Side-chain choices in a minibinder against a Ruminococcus 4Fe-4S protein

How do you cover an exposed greasy surface while accommodating the charges and polar groups around it? That is the problem at this site on the 4Fe-4S dicluster domain-containing protein from Ruminococcus, where aromatic and aliphatic side chains lie among lysines, arginines and loop backbone. All structures and binding effects here are predicted by computation rather than measured.

The target sequence: MIVYFSATGNSKYAAERIAAALGDRAVSIEEKCYDITLKEDECFGIVTPTHWWALPIPVRAFLRNLRLHRRGSHYVFVASTYGTTPGCSAEETRHLLRERGIRLSAAYNIKMPDNWTVTFDLTDPVKVARQNEKAEINIDRTIAMILHKKKGNFTKLRTPYAIYPFTDRVFAKVRSTKNLTVDDNCNGCGLCAKKCPVNAIEMRDGKPVWVRDRCALCFRCLHHCPQFAIQFWKGATRKHGQYTNPNVKV

The starting binder, 92 residues long: GDFLEPYEGMTDDEVEDELERIEDEGDSVRINLEAFFISFFLELQQMAKNGFDLELVAELMRELRSLADAAMDALDRGMEDNIEDVDRDKDR

In silico complex, binder last:
Amino acid sequence: MIVYFSATGNSKYAAERIAAALGDRAVSIEEKCYDITLKEDECFGIVTPTHWWALPIPVRAFLRNLRLHRRGSHYVFVASTYGTTPGCSAEETRHLLRERGIRLSAAYNIKMPDNWTVTFDLTDPVKVARQNEKAEINIDRTIAMILHKKKGNFTKLRTPYAIYPFTDRVFAKVRSTKNLTVDDNCNGCGLCAKKCPVNAIEMRDGKPVWVRDRCALCFRCLHHCPQFAIQFWKGATRKHGQYTNPNVKV
Amino acid sequence: GDFLEPYEGMTDDEVEDELERIEDEGDSVRINLEAFFISFFLELQQMAKNGFDLELVAELMRELRSLADAAMDALDRGMEDNIEDVDRDKDR
């Protein structure tokens, strides 16, 4: 069984490719399937993006509540999608699984277009297409290693876990919802409220309002807004465009 | 020394190019730390550029410089196992 979280589709696409190669299913953690029974010899995989050098908030909650019923020895892996660095996401996963009595067999990373459009410009479709072509090669390589049940840490650019307390503290501050804004071209469609993975958005008087002090900072709302009306840090994201993975819908 | 000094005054494009160069160099504790410090420094510059909580940015910049100097000094003394290997012992 492959579980995933995805904001823009990158991790969903990777999860679906890996699951198909294993003859298994990819299931979103948003379905709240915390109680899982593995078939004999079934692999268990977690496919997740990297948020501010760490695991996404929904993935942390999933792993903390996970009840994995095993039938012997199982190959357990994490595959982190990332734009710049995979951060501590693999080691964070190892720690959370160990708290549940689960040993991680392997960690992988897959570089994909970075959806943090405060910094990264995704307006050039040729550049984005090249990044996704490289991602296909990396997904294929990762699948081959998973099929051979390779054991070990196969990540690059991983942040040493000793830094995690610092990155986690900063992430908590940056994910304040006061930094999200809505431009006047919002059409009131409510898609952002419907799709928010942490239910942080309500529609009030035809416009989105963030009803929690902090969110997951996944940018799903920003990237899927049909009017590109949702912005971050006083519109820092406006000039850098929107991105969703071309192979899937979230 | 001051690991972040060479990146002060770099453009966003220059920092992104440096991160690509480092990614191509391979896998080591030094490379992994360099990638973190450079990428985090880029984000702090973006926060400052967009006027986001300048008091917080200044605090985080001081902490980042202190972490970077301590980490690079430890690597220069051959202490990379103390930085990277804490969790490897738990896999035995």

Helix 2 of the binder lays Phe36 and Phe40 against the target's Trp53 and Phe166, while its Glu43 hydrogen bonds to target Trp116 and Thr119. Helix 3 follows the target helix bearing Val170 and Lys173, and helices 1 and 4 reach the target loop containing Leu157 and Pro160. Each variant is made from the running best, initially this design, and compared with it.

L56K+L60R, in helix 3, gives a large predicted loss. The original leucines rest against the target's Lys173 and Val170, respectively, whereas the variant cannot be placed on the target reliably. Putting positive charges beside a lysine and a nonpolar patch is a plausible cause, but neither substitution can be blamed individually.

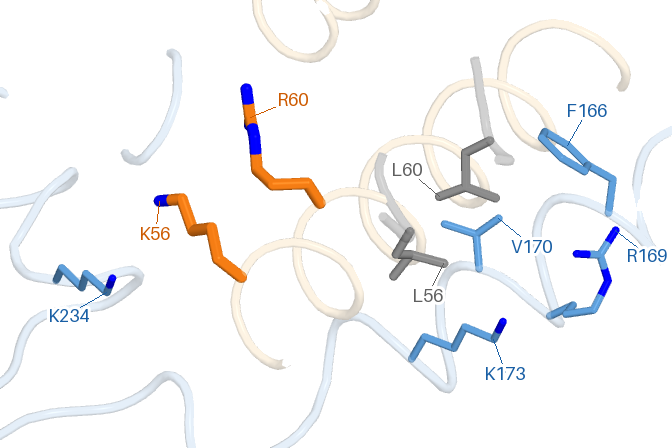
L56K+L60R is overlaid on the earlier pose near target Val170 and Lys173, with old side chains gray, new ones orange and target residues blue. Dashes in these pictures mark polar contacts in a single prediction; a bond that most other predictions lack is treated as absent in the text.

E23W+N32L+F36S leaves the modelled interaction about as strong as before. In helix 1, Trp23 keeps the contact with target Leu157 and adds Lys156. In helix 2, Leu32 gives up asparagine's hydrogen bond to the target's Leu157 backbone, while Ser36 trades broad aromatic packing for hydrogen bonds to target Thr159 and the Arg158 backbone. The binder shifts, and gains may offset losses. The start remains the running best.

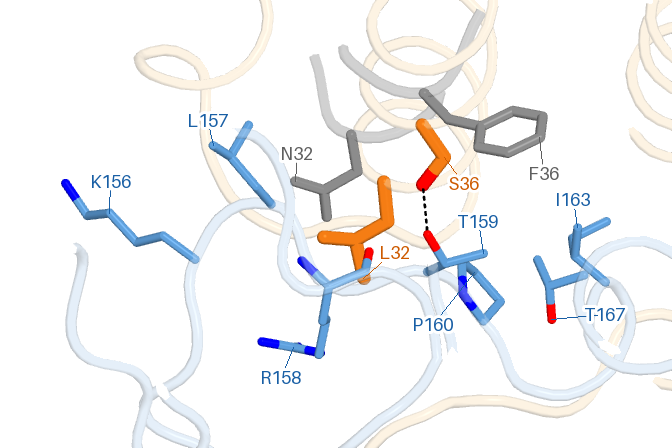
F36S and N32L are shown with target Leu157, Arg158, Thr159 and Pro160.

N32Y+D87K is computed to be unfavorable. Tyr32 lies along target residues 156 to 158 without the backbone hydrogen bond, and the salt bridge from binder Asp27 to target Arg158 disappears. Position 87, in helix 4, only grazes the target as either aspartate or lysine, so suspicion falls on the tyrosine, although it is not tested alone.

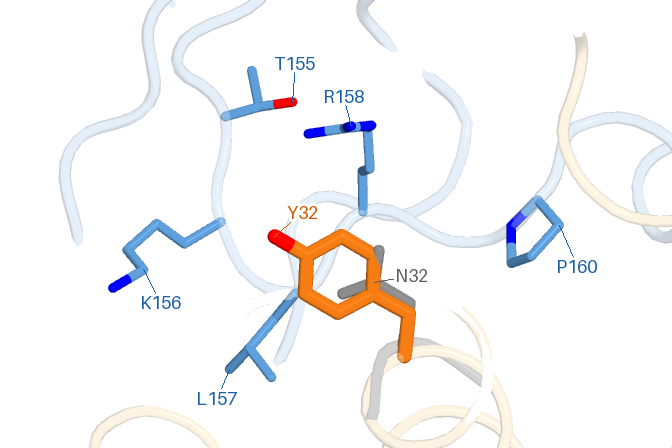
N32Y is shown beside target Lys156, Leu157 and Arg158.

With L60F, the modelled interaction gets stronger. Leucine at this helix 3 position touches the target's Val170, while phenylalanine spans both Val170 and Lys173. The pose adjusts, bringing binder Phe40, Met47 and Asn50 against target Thr167, Val174 and Trp233, respectively. The ring probably fills the space between the helices better, since even lysine offers a hydrocarbon stem to lean on. This variant becomes the running best.

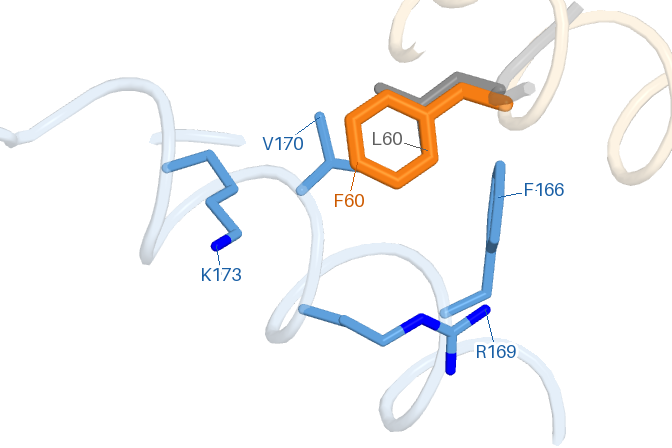
L60F is shown with target Phe166, Arg169, Val170 and Lys173.

F52Y is essentially tied by the score and is not kept. In the loop after helix 2, either ring contacts the target's Trp233, and tyrosine replaces packing against target Lys173 with a hydrogen bond to its backbone. A hydroxyl must give up water to make such a bond, which may explain the even trade.

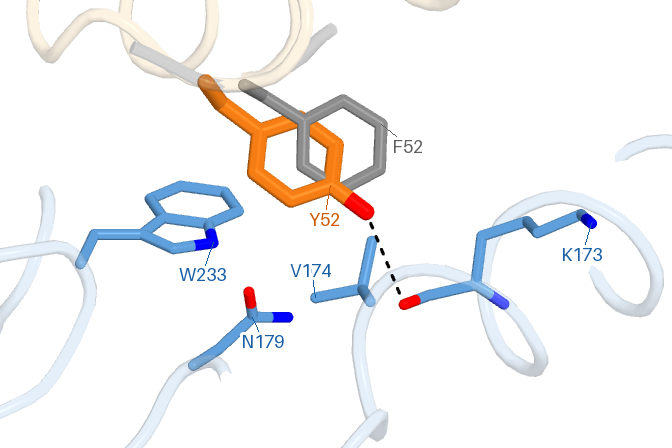
F52Y is shown near target Lys173 and Trp233.

N32T brings a predicted loss. Threonine still touches the target's Leu157 and Arg158, but the hydrogen bond to the Leu157 backbone goes, as does binder Asp27's salt bridge. Polarity alone seems insufficient: a short, branched side chain may not reproduce the reach of asparagine's amide.

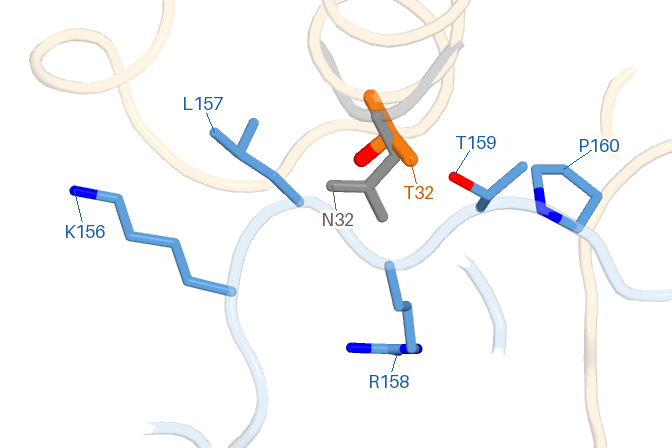
N32T is shown along the target loop from Lys156 to Pro160.

N32F is inferior by the score. Like tyrosine, the ring spreads onto target Lys156, and both the backbone hydrogen bond and the link from binder Asp27 to target Arg158 are lost. Extra surface apparently does not replace this polar arrangement. The earlier variant containing Leu32 breaks even, but it retains the salt bridge and has other substitutions that could compensate. Asn32 stays.

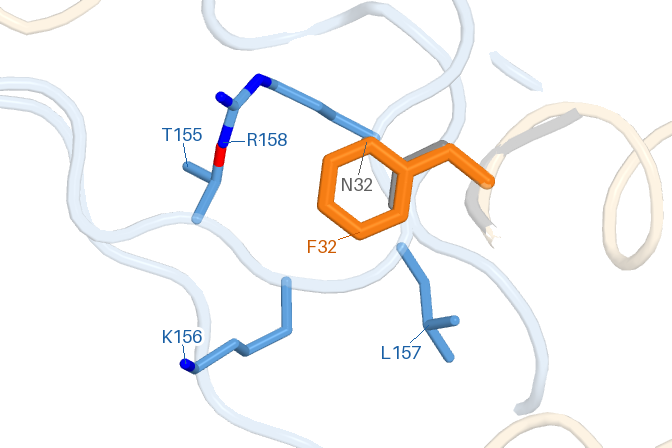
N32F is shown with target Thr155 through Arg158.

The modelled interaction gets weaker with E43T+D85F. Thr43 remains against the target's Trp52 and Trp53 but lacks glutamate's hydrogen bonds to target Trp116 and Thr119, presumably because it is too short. In helix 4, Phe85 touches target Ala162, giving up aspartate's contacts, including a hydrogen bond to the target's Tyr161 backbone. It also removes a negative charge near target Glu91, yet any relief is outweighed. Either substitution could be responsible.

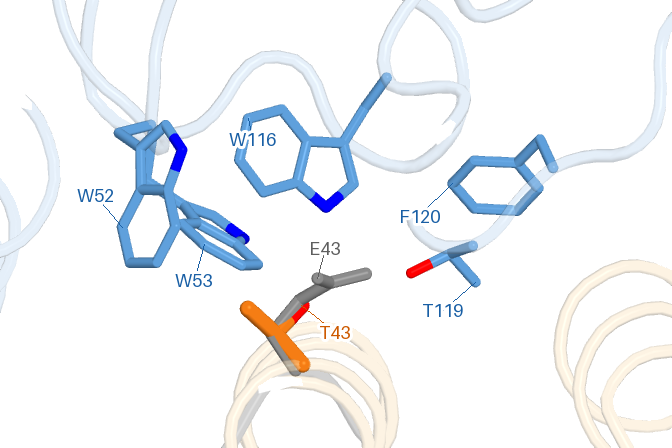
E43T is shown among target Trp52, Trp53, Trp116 and Thr119.

E23V+D87L+D91A is computed to be favorable. Val23 stays against the target's Leu157 while surrendering a salt bridge to Lys111. Position 87 exchanges its salt bridge with target Arg94 for leucine packing against target Pro160 and Ile163. Ala91 just brushes target Ala162, where aspartate has no stable partner, and binder Glu84 gains a hydrogen bond to the target's Tyr161 backbone. A less charged helix 4 plausibly settles better onto this nonpolar surface, though the credit belongs to the set. All three substitutions enter the running best.

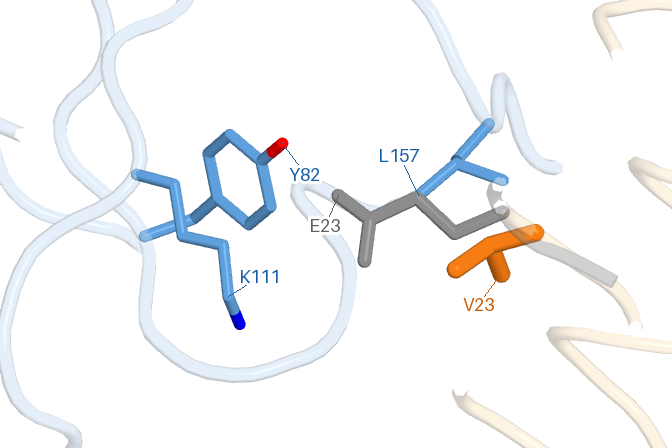
E23V is shown with target Tyr82, Lys111 and Leu157.

F40M produces no appreciable predicted change, so Phe40 is retained. Methionine preserves the helix 2 contacts with target Trp53, Phe166 and Thr167 but misses Trp52 and Val170. A long, flexible nonpolar chain appears to be an adequate stand-in for the ring. Binder Asn32 also loses its hydrogen bond to target Leu157, another hint that this bond alone does not explain the results at position 32.

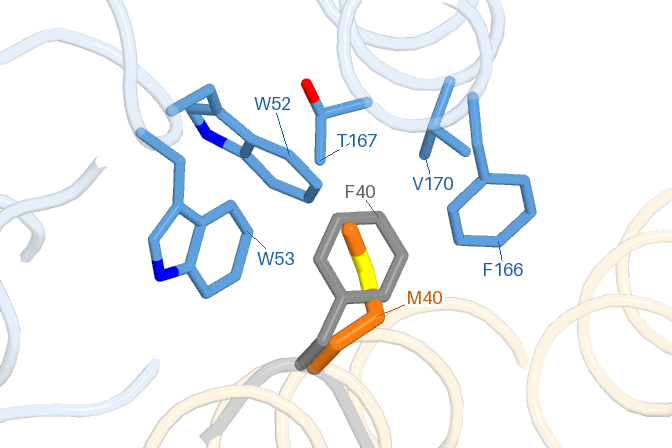
F40M is shown with target Trp52, Trp53, Phe166, Thr167 and Val170.

D12A+A91L is superior by the score. Asp12, in helix 1, has no lasting target contact, whereas alanine sits against the target's Thr119 and Phe120. In helix 4, Leu91 reaches target Ile163 and Phe166, which alanine does not. Both changes plausibly bury more nonpolar surface, and binder Asp13 gains a salt bridge to target Lys127. Their shares cannot be separated, and the pair is carried forward.

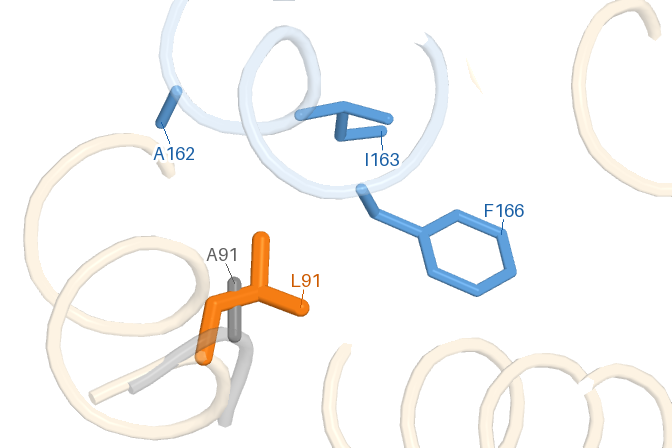
A91L is shown beside target Ala162, Ile163 and Phe166.

L33A+L56F is computed to be roughly neutral and is set aside. Shortening Leu33 in helix 2 leaves only a glancing contact with target Pro160, while Phe56 meets target Lys173 just as leucine does. Either both changes matter little or their effects cancel.

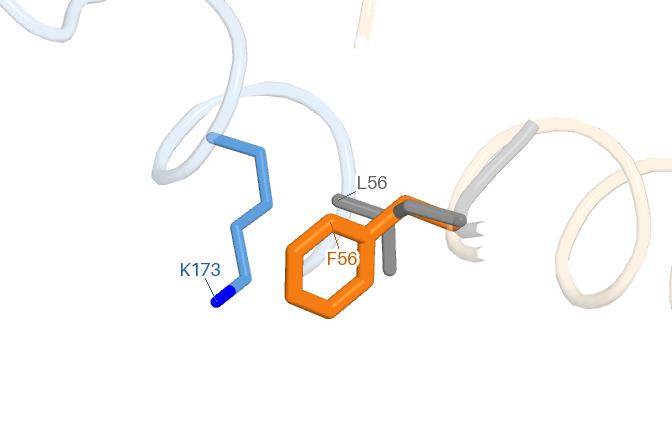
L56F is shown next to target Lys173.

For V23F+F40I+M47D, the result is a predicted loss. Phe23 adds target Lys156 to valine's contact with Leu157, but Ile40 keeps only target Trp53 from the ring's broad footprint. Further along helix 2, Asp47 abandons methionine's packing against target Val170, Val174 and Trp233 and hydrogen bonds to Trp116 and Thr119 instead. The binder moves, and helix 1 loses contacts with target Phe120 and Lys127. Disruption of the hydrophobic center is a likely explanation, with no single substitution isolated.

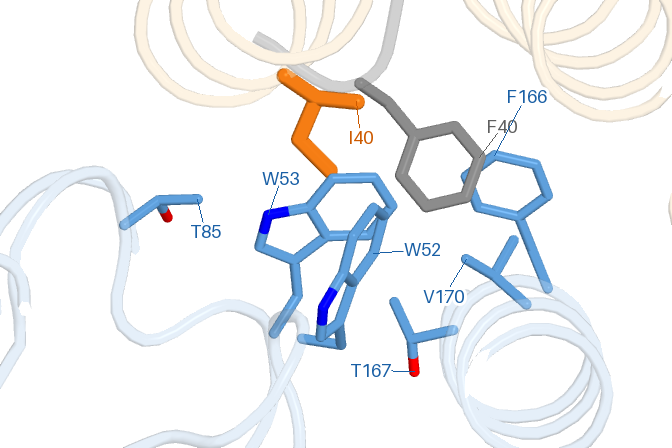
F40I is shown among target Trp52, Trp53, Phe166 and Val170.

I22L+L56A makes little difference to the modelled interaction and is not adopted. Position 22, in helix 1, goes from a marginal touch on target Leu157 to no consistent contact. Ala56 still meets target Lys173, suggesting that leucine's bulk is dispensable there.

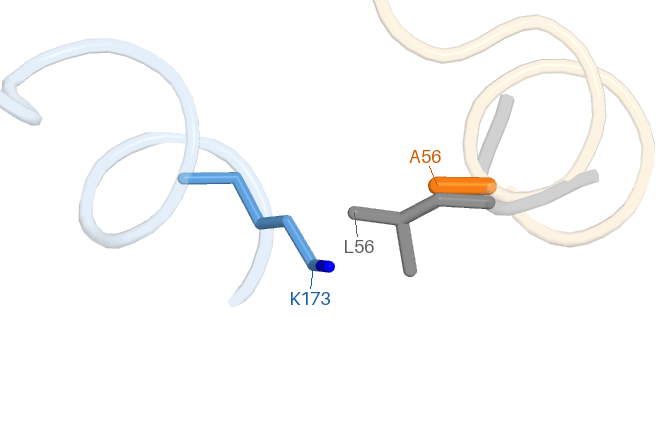
L56A is shown with target Lys173.

The best design overall is the one produced by D12A+A91L. It differs from the start by D12A+E23V+L60F+D87L+D91L, a large predicted gain in total, and its interface is modelled with confidence.

Its sequence: GDFLEPYEGMTADEVEDELERIVDEGDSVRINLEAFFISFFLELQQMAKNGFDLELVAEFMRELRSLADAAMDALDRGMEDNIEDVLRDKLR

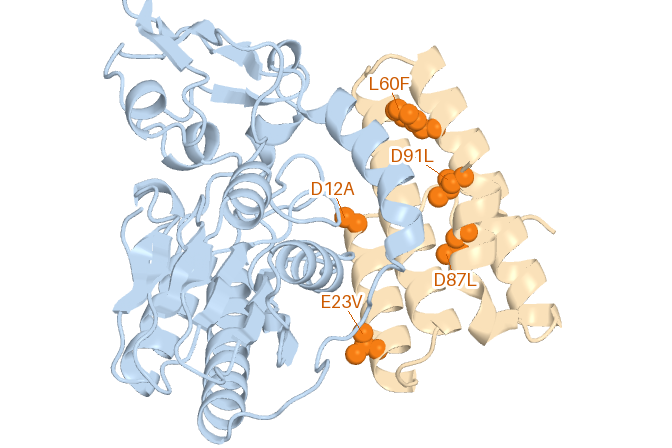
The whole final complex has the target in pale blue, the binder in pale orange and side chains that differ from the start as orange spheres.

For this target, the predictions favor a hydrophobic center on helix 2, with binder Phe36, Phe40 and Met47 covering the surface formed by target Trp53, Phe166, Val170 and Trp233. Methionine is tolerated at binder position 40, while serine at 36 breaks even in a combination that shifts the pose. Around that center, they favor an aromatic ring at binder position 60 and, as parts of combined changes, leucines at 87 and 91 and small nonpolar residues at 12 and 23. Binder position 52 accepts phenylalanine or tyrosine, and 56 appears to accept nonpolar residues of varied size.

The favored polar contacts are binder Asn32 against the target loop's backbone, Asp27 paired with target Arg158, and Glu43 reaching target Trp116 and Thr119. The predictions argue against aromatic residues or threonine at binder position 32. On the less direct evidence of combined substitutions, they also discourage positive charges at 56 and 60, a short side chain at 43, and isoleucine at 40 together with aspartate at 47.